The target was an NAD(P)H-dependent oxidoreductase from Streptomyces.

Target sequence: SALRKRLIEEAEQADVILLGAPMYNYAIPSTLKAWIDHVFLGGRTAMAEKPTLAGKRAVVVASRGGSYREGTPMHGNDYVEDYLRLALGKGFGLDVTFIVPELTAAPHVPAMAELVPLYEASRAESFATAESLAKELAVQLAA

Starting binder sequence: VKLLIVLKDSKGKGKPEIKKTLKAIKSFVEKFKEVIKKLLKKNKVKFNIVADVDDDEIEELLQ

Modelled complex:
Amino acid sequence: SALRKRLIEEAEQADVILLGAPMYNYAIPSTLKAWIDHVFLGGRTAMAEKPTLAGKRAVVVASRGGSYREGTPMHGNDYVEDYLRLALGKGFGLDVTFIVPELTAAPHVPAMAELVPLYEASRAESFATAESLAKELAVQLAA
Amino acid sequence: VKLLIVLKDSKGKGKPEIKKTLKAIKSFVEKFKEVIKKLLKKNKVKFNIVADVDDDEIEELLQ
């Protein structure tokens, strides 16, 4: 379709793809899934000897209200990161890096008040990662 | 250098919880943009945004 063509061409033109992937019900938003489905084209962007997106940099901001890290009760139930590594990484051949601000519900949920310092730490780490990745990519892409 | 941005924002009829989660995303996206644009400019490298595909645009397509 004209839309699929546009979305594929935009991705093929890019040097860097920056994606928002907030967690909704353990998974990516339905709208991000739709974007992936439209960009997925066998023989071109995927399932091809030289997929057209291969080697491009993808930076994913994968926010979540809680925490899914090792040592937390929800560890093992993060289907945002695992899915995107598969679909974007193995499927499209993108070089995928994640920025994972977590505990974003903590400032808004009284029961999570004791977690606000961890939320703030995660937020600070995520900004530092965003800055570091931007610097790394600027050096690589300026060469 | 050409940047594509996907699902940074929602402007529309969206559910309030989606707006909150995308607002948090937007801050990190803007930080990334600020830093890379500044450094590329310092090195005299042209920087463009190819497209900024938001949640509302994709939602219309799911209709």

All structures and binding outcomes described here were predicted by a computational model rather than measured.

The first variant, V29M+I36F, changed the binder's first helix, where V29 touched target L18 and I36 lay against target A134 and A138. Predicted affinity rose, and this became the current lead. M29 reached target L18, L19 and V61, while F36 kept both alanine contacts and added V16, L137 and L141. The larger side chains probably filled the hydrophobic space between the target's strands and helix more fully, though their separate contributions were unknown.

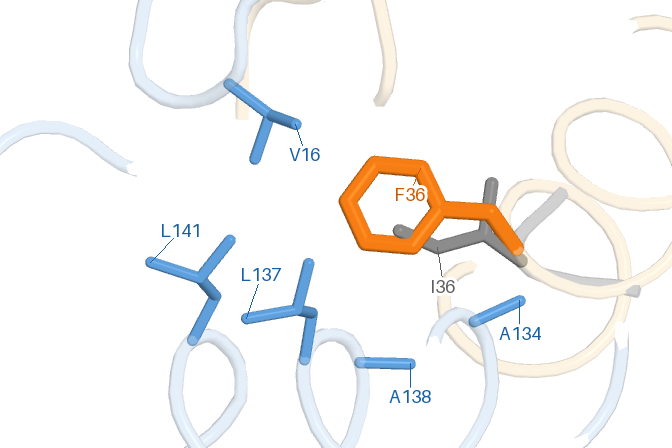
I36F beside target V16, A134, L137, A138 and L141, with the old side chain gray, the new one orange and target residues blue. Here and below, any dashes link polar atoms that lie close in one sampled model; a bond that most other predictions lack is treated as absent in the text.

S10I+I25A altered a loop serine with no steady target contact and an isoleucine resting on target G20, P22 and V61. The modelled interface deteriorated relative to the current lead. The binder shifted, with A25 forming a backbone hydrogen bond to target S63, while I10 only grazed target P22 and Y24. Shortening I25 may have removed a support for the first helix.

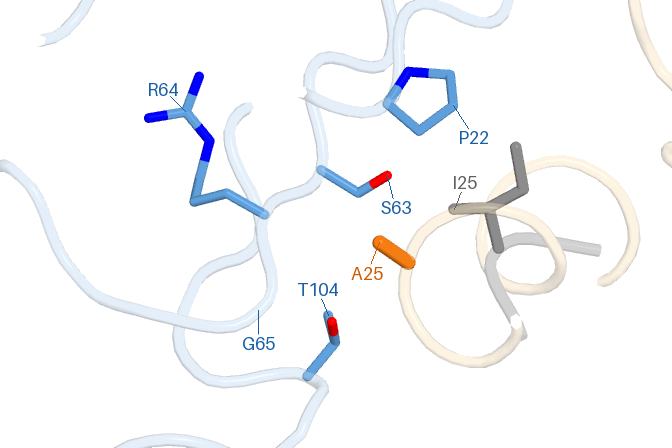
I25A near target P22, S63 and T104, with the old binder laid onto the new pose.

I25A+S27D combined the same shortening with a substitution at binder S27, which touched target F127. Predicted affinity fell sharply. The binder adopted a different pose, in which A25 met target S63, R64 and T104, while D27 had no steady partner. Both variants containing A25 had moved, suggesting that isoleucine helped hold the helix in place.

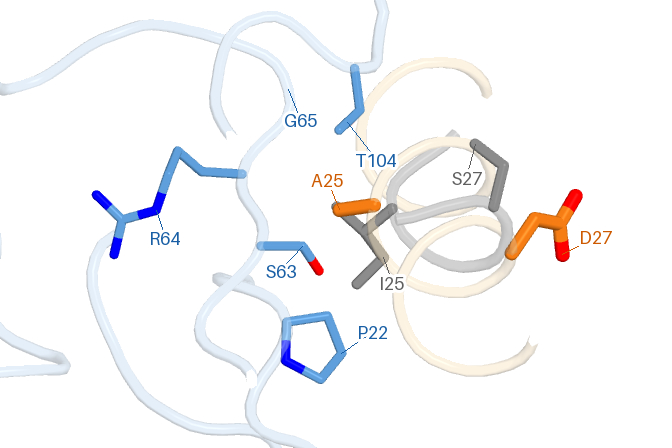
I25A+S27D near target P22, S63, R64 and T104, with the old binder laid onto the new pose.

In A24E+E57Q, the original alanine had no steady contact, and the glutamate formed a salt bridge with target R6. The predicted effect was neutral, so the current lead stayed. E24 gained a hydrogen bond to target Y119, whereas Q57 only brushed target L3 and R6. A polar gain and a polar loss may have cancelled.

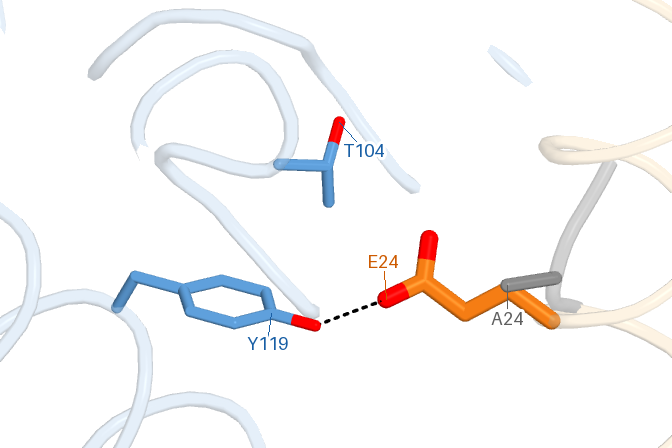
A24E with target T104 and Y119.

L22F+A24E paired that substitution of the unengaged alanine with one at binder L22, which lightly touched target P22 and Y24. The modelled interface improved, and both substitutions joined the current lead. F22 settled against target P22, and E24 again hydrogen-bonded to target Y119. Aromatic rings often stack well on proline, which could explain part of the gain, although neither substitution was tested alone.

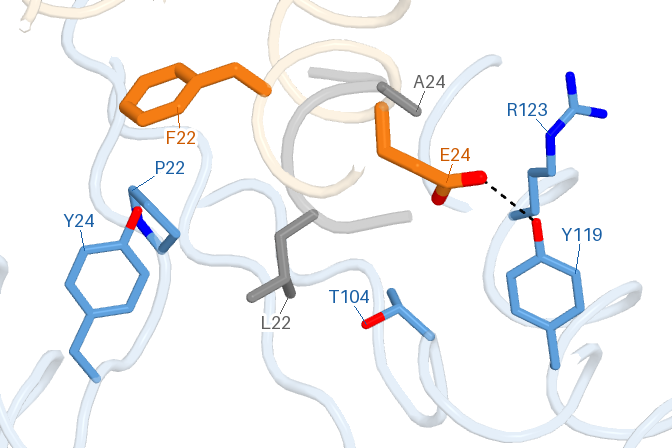
L22F+A24E near target P22, Y24 and Y119, with the old binder laid onto the new pose.

Next came K8L+S27D, replacing a loop lysine without a steady partner and the serine beside target F127. The predicted effect was negative. L8 lay against target T31 and L32, and D27 added a salt bridge to target R123. However, binder L7 lost target L32, and binder D55 lost its hydrogen bond to target T31. The new leucine may have displaced neighbors that already used this patch well.

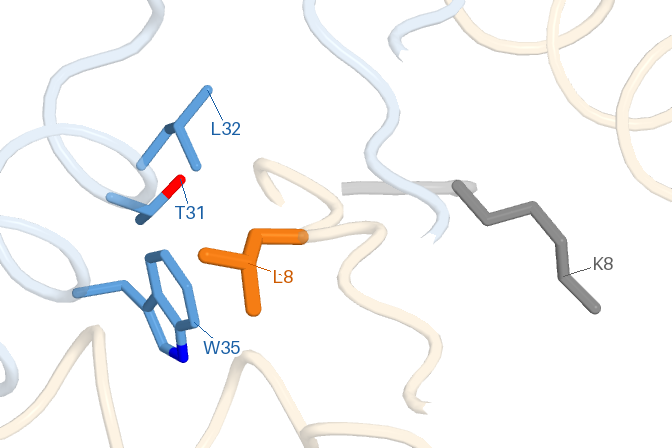
K8L near target T31, L32 and W35, with the old binder laid onto the new pose.

N43E+D52I changed an asparagine touching target A142 and a strand aspartate that did not consistently reach the target. The modelled interface deteriorated markedly. E43 still touched target A142, and I52 found no partner. The contacts did not explain so large a decline.

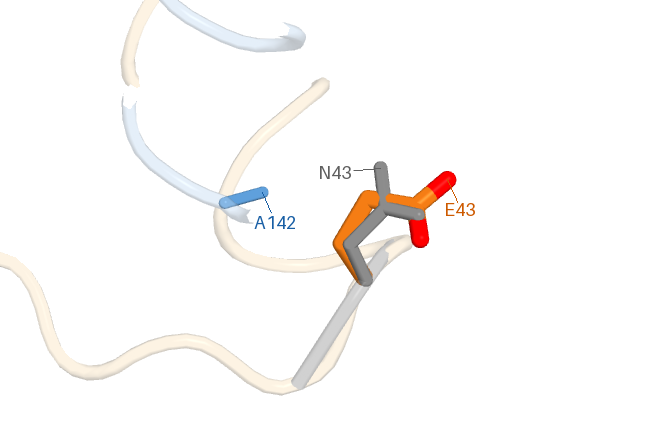
N43E beside target A142.

F28I+V45T replaced a phenylalanine nestled among target V61, P101, R123, S126 and F127, and a loop valine next to target A142. Predicted affinity held about level, and neither substitution was kept. I28 retained all the ring's partners except R123, which now formed a salt bridge with binder E24. T45 added a hydrogen bond to the backbone of target A143. A smaller hydrophobic residue seemed adequate at position 28, at least alongside these polar gains.

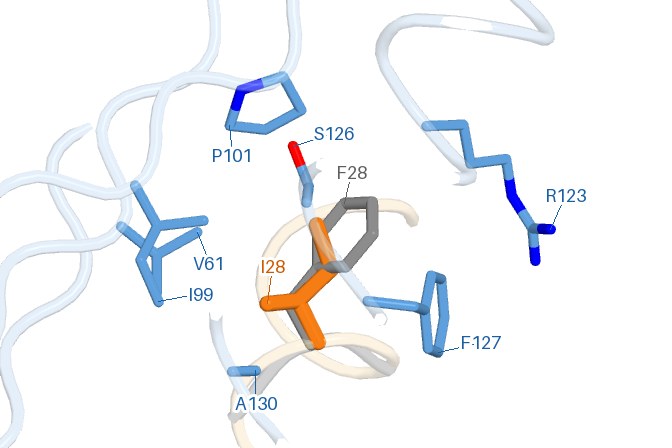
F28I among target V61, P101, R123, S126 and F127.

In F36A+E59N, the original phenylalanine contacted target V16, A134, L137, A138 and L141, and the glutamate touched target T31. Predicted affinity fell. A36 made only glancing contact with target A134, as did N59 with target T31. A methyl group probably left empty much of the hydrophobic space that the ring had occupied.

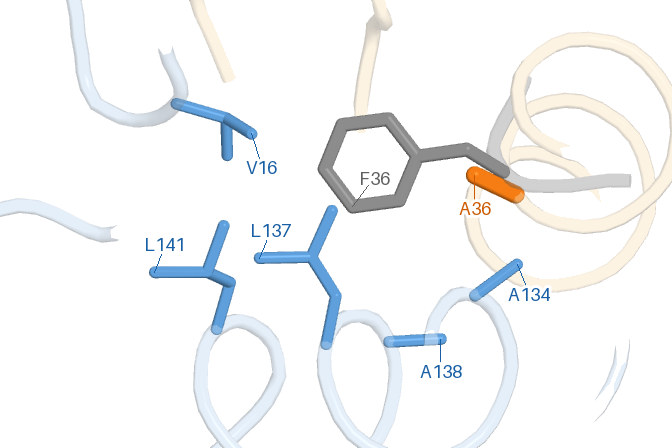
F36A with target V16, A134, L137, A138 and L141.

S27D+V35T changed the serine against target F127 and a valine against target E131, A134 and K135. The predicted effect was negligible, leaving the current lead in place. D27 again formed a salt bridge with target R123, while T35 kept target E131 and A134 but lost K135. These partly charged surroundings apparently tolerated polar side chains.

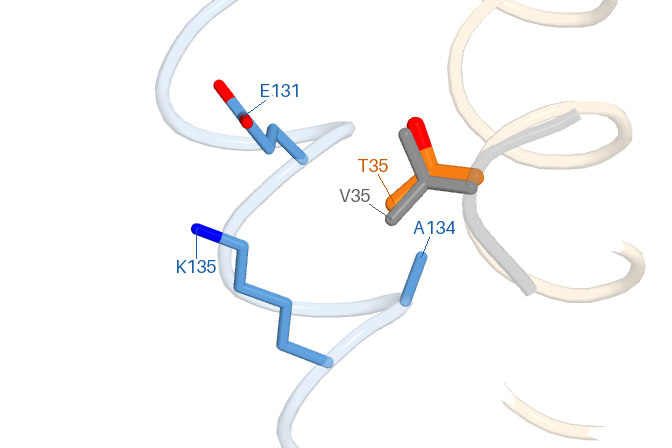
V35T beside target E131, A134 and K135.

K8L+S10I put hydrophobic side chains at two binder loop positions that lacked lasting contact with the target. The modelled interface deteriorated. L8 touched target T31 and W35 and made a backbone hydrogen bond to T31, while I10 remained unengaged. Once more, binder L7 lost target L32 and binder D55 lost target T31, strengthening the inference that L8 competed with its neighbors.

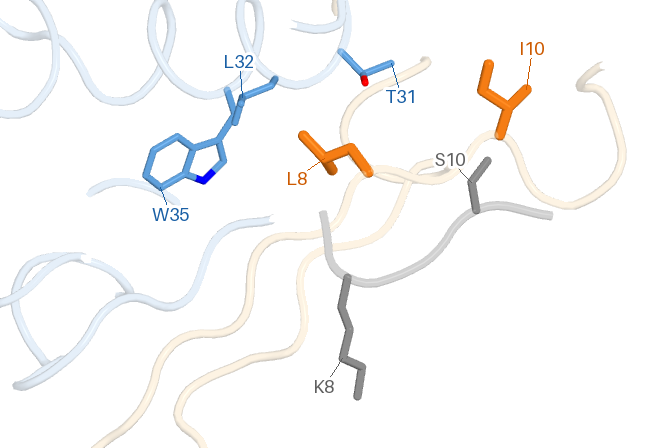
K8L+S10I near target T31, L32 and W35, with the old binder laid onto the new pose.

L7F+I58A replaced a loop leucine touching target G20, P29 and L32, and a second-helix isoleucine touching target T31 and W35. Predicted affinity fell. F7 exchanged target P29 for T31, and A58 reached only T31. Losing the hydrophobic contact with target W35 may have mattered, as may a poorer fit of the ring.

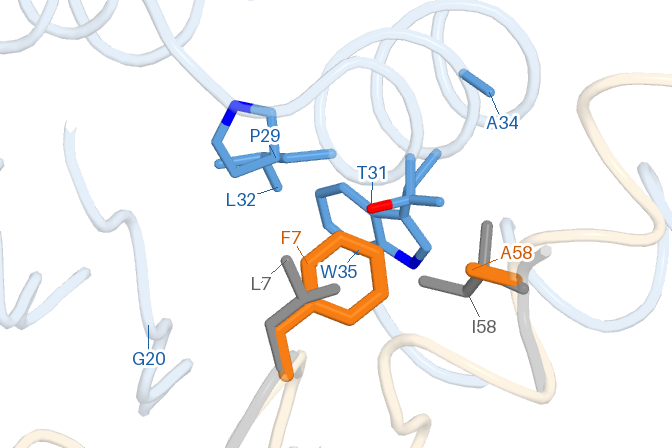
L7F+I58A with target G20, P29, T31, L32 and W35.

In V50A+A51R, both original residues touched target E10, and the valine also met target Q13. The predicted effect was negative. A50 lost steady contact, while R51 formed a salt bridge with target E10 but sat close to target R6. Repulsion between the arginines and the lost valine packing plausibly outweighed the new bridge.

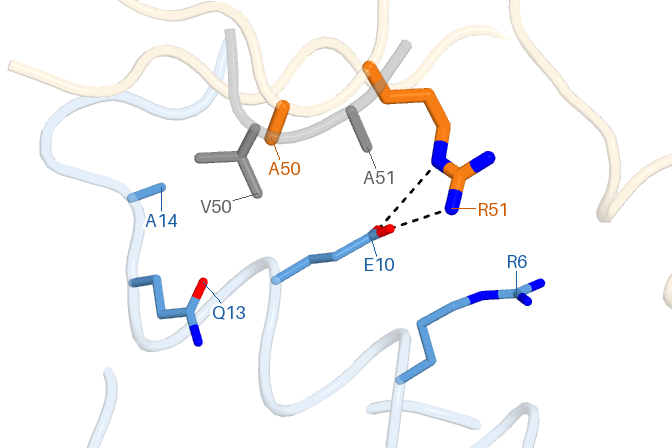
V50A+A51R near target R6, E10 and Q13.

L7I+D55A changed the leucine against target G20, P29 and L32, and the aspartate hydrogen-bonded to target T31. The modelled interface deteriorated. I7 touched target T31 and L32 but left G20 and P29, and A55 could not supply the hydrogen bond. Either loss could have been responsible.

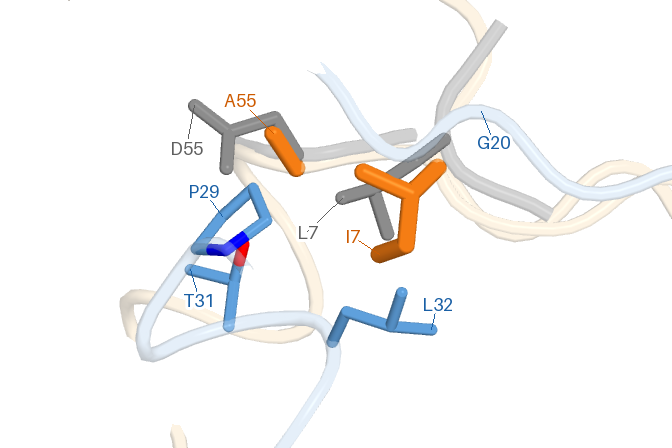
L7I+D55A with target G20, P29, T31 and L32.

V6F+M29Y enlarged a strand valine lying against target L19 and W35, and the methionine spanning target L18, L19 and V61. Predicted affinity fell steeply. F6 preserved the backbone hydrogen bonds to target L18 and G20 and added contacts with T31 and L32, but Y29 retained only target L18, which binder F32 lost. The rigid rings may have crowded a closely fitted core.

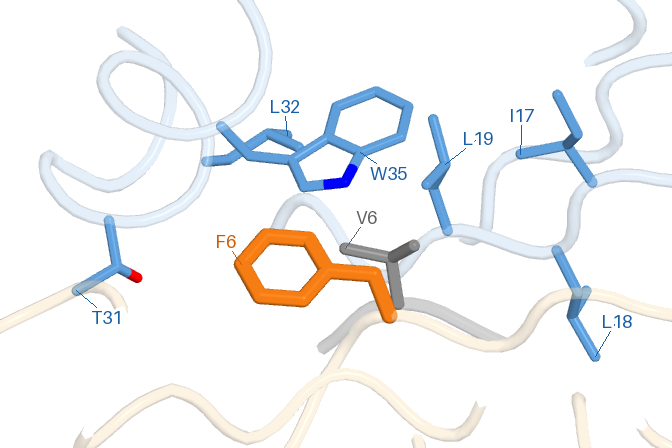
V6F among target L18, L19, T31, L32 and W35.

T21S+F32M replaced a threonine on target P22 and a phenylalanine surrounded by target V16, L18, V59, L133, A134 and L137. The predicted effect was strongly negative. S21 merely skimmed target P22 and Y24, and M32 turned to target I99 and A130. Vacating the hydrophobic pocket was the likelier cause, though it was not isolated.

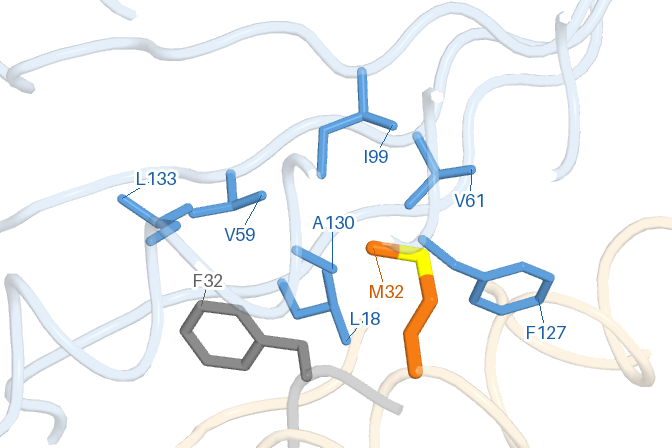
F32M near target L18, V59, I99, A130 and L133.

S27L+V35Q revisited the serine on target F127 and the valine on target E131, A134 and K135. Predicted affinity was essentially unchanged, and the current lead stayed. L27 kept target F127, while Q35 retained only target E131. Both positions again appeared tolerant, probably because they lay at the rim of the interface.

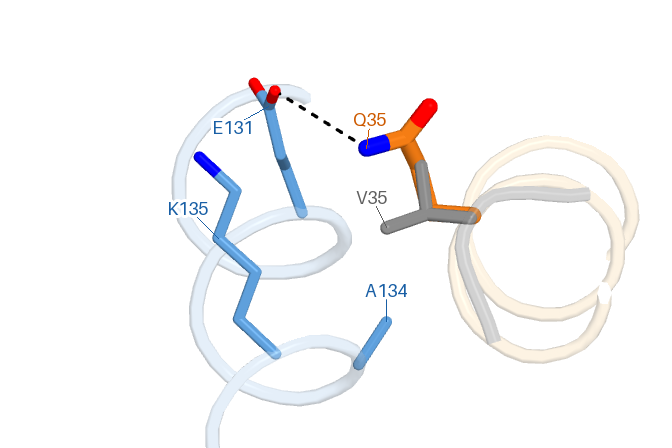
V35Q beside target E131, A134 and K135.

F32M+F36Y changed both phenylalanines lodged between the target strand bearing V16 and the helix bearing A134 and L137. The modelled interface deteriorated severely. M32 only grazed target L18 and A130, and Y36 scarcely reached target A134. Methionine again failed to reproduce the ring's packing, and tyrosine's hydroxyl may have been costly to bury.

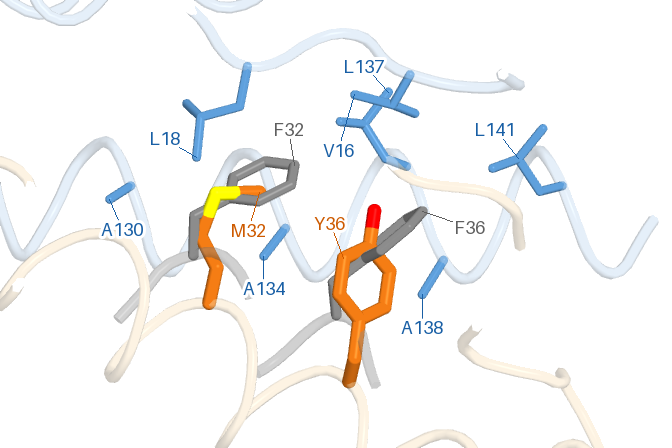
F32M+F36Y with target V16, L18, A130, A134 and L137.

The best design overall carried L22F+A24E+V29M+I36F. Its interface was confidently modelled, and its predicted affinity was far above that of the starting binder.

Final binder sequence: VKLLIVLKDSKGKGKPEIKKTFKEIKSFMEKFKEVFKKLLKKNKVKFNIVADVDDDEIEELLQ

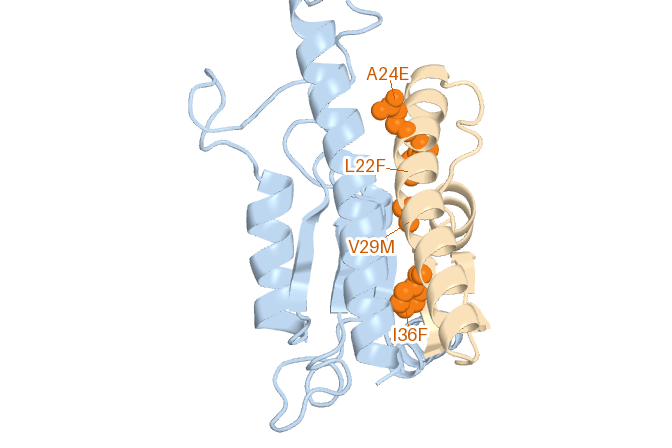
The final complex, with the target pale blue, the binder pale orange and the side chains that differ from the start as orange spheres.

The predictions favored a binder whose first strand paired with the target's backbone through binder K2, L4 and V6, and whose first helix filled the adjoining hydrophobic groove. That helix did best with isoleucine at 25, flexible methionine at 29 and phenylalanines at 32 and 36, together with F22 against target P22 and E24 reaching target Y119. Binder position 28 accepted phenylalanine or isoleucine, and positions 27 and 35 accepted both polar and hydrophobic residues. Outside the groove, the predictions favored keeping binder L7, V50 and I58 for packing and D55 for its hydrogen bond to target T31.

Because substitutions came in pairs, individual effects remained inferences. The changes to avoid appeared to be alanine at binder positions 25 or 36, methionine at 32, tyrosine at 29 or 36, a ring at 6, leucine at 8, arginine at 51 and the combination N43E+D52I. In these models, a new contact seldom helped when it came at the expense of existing hydrophobic packing.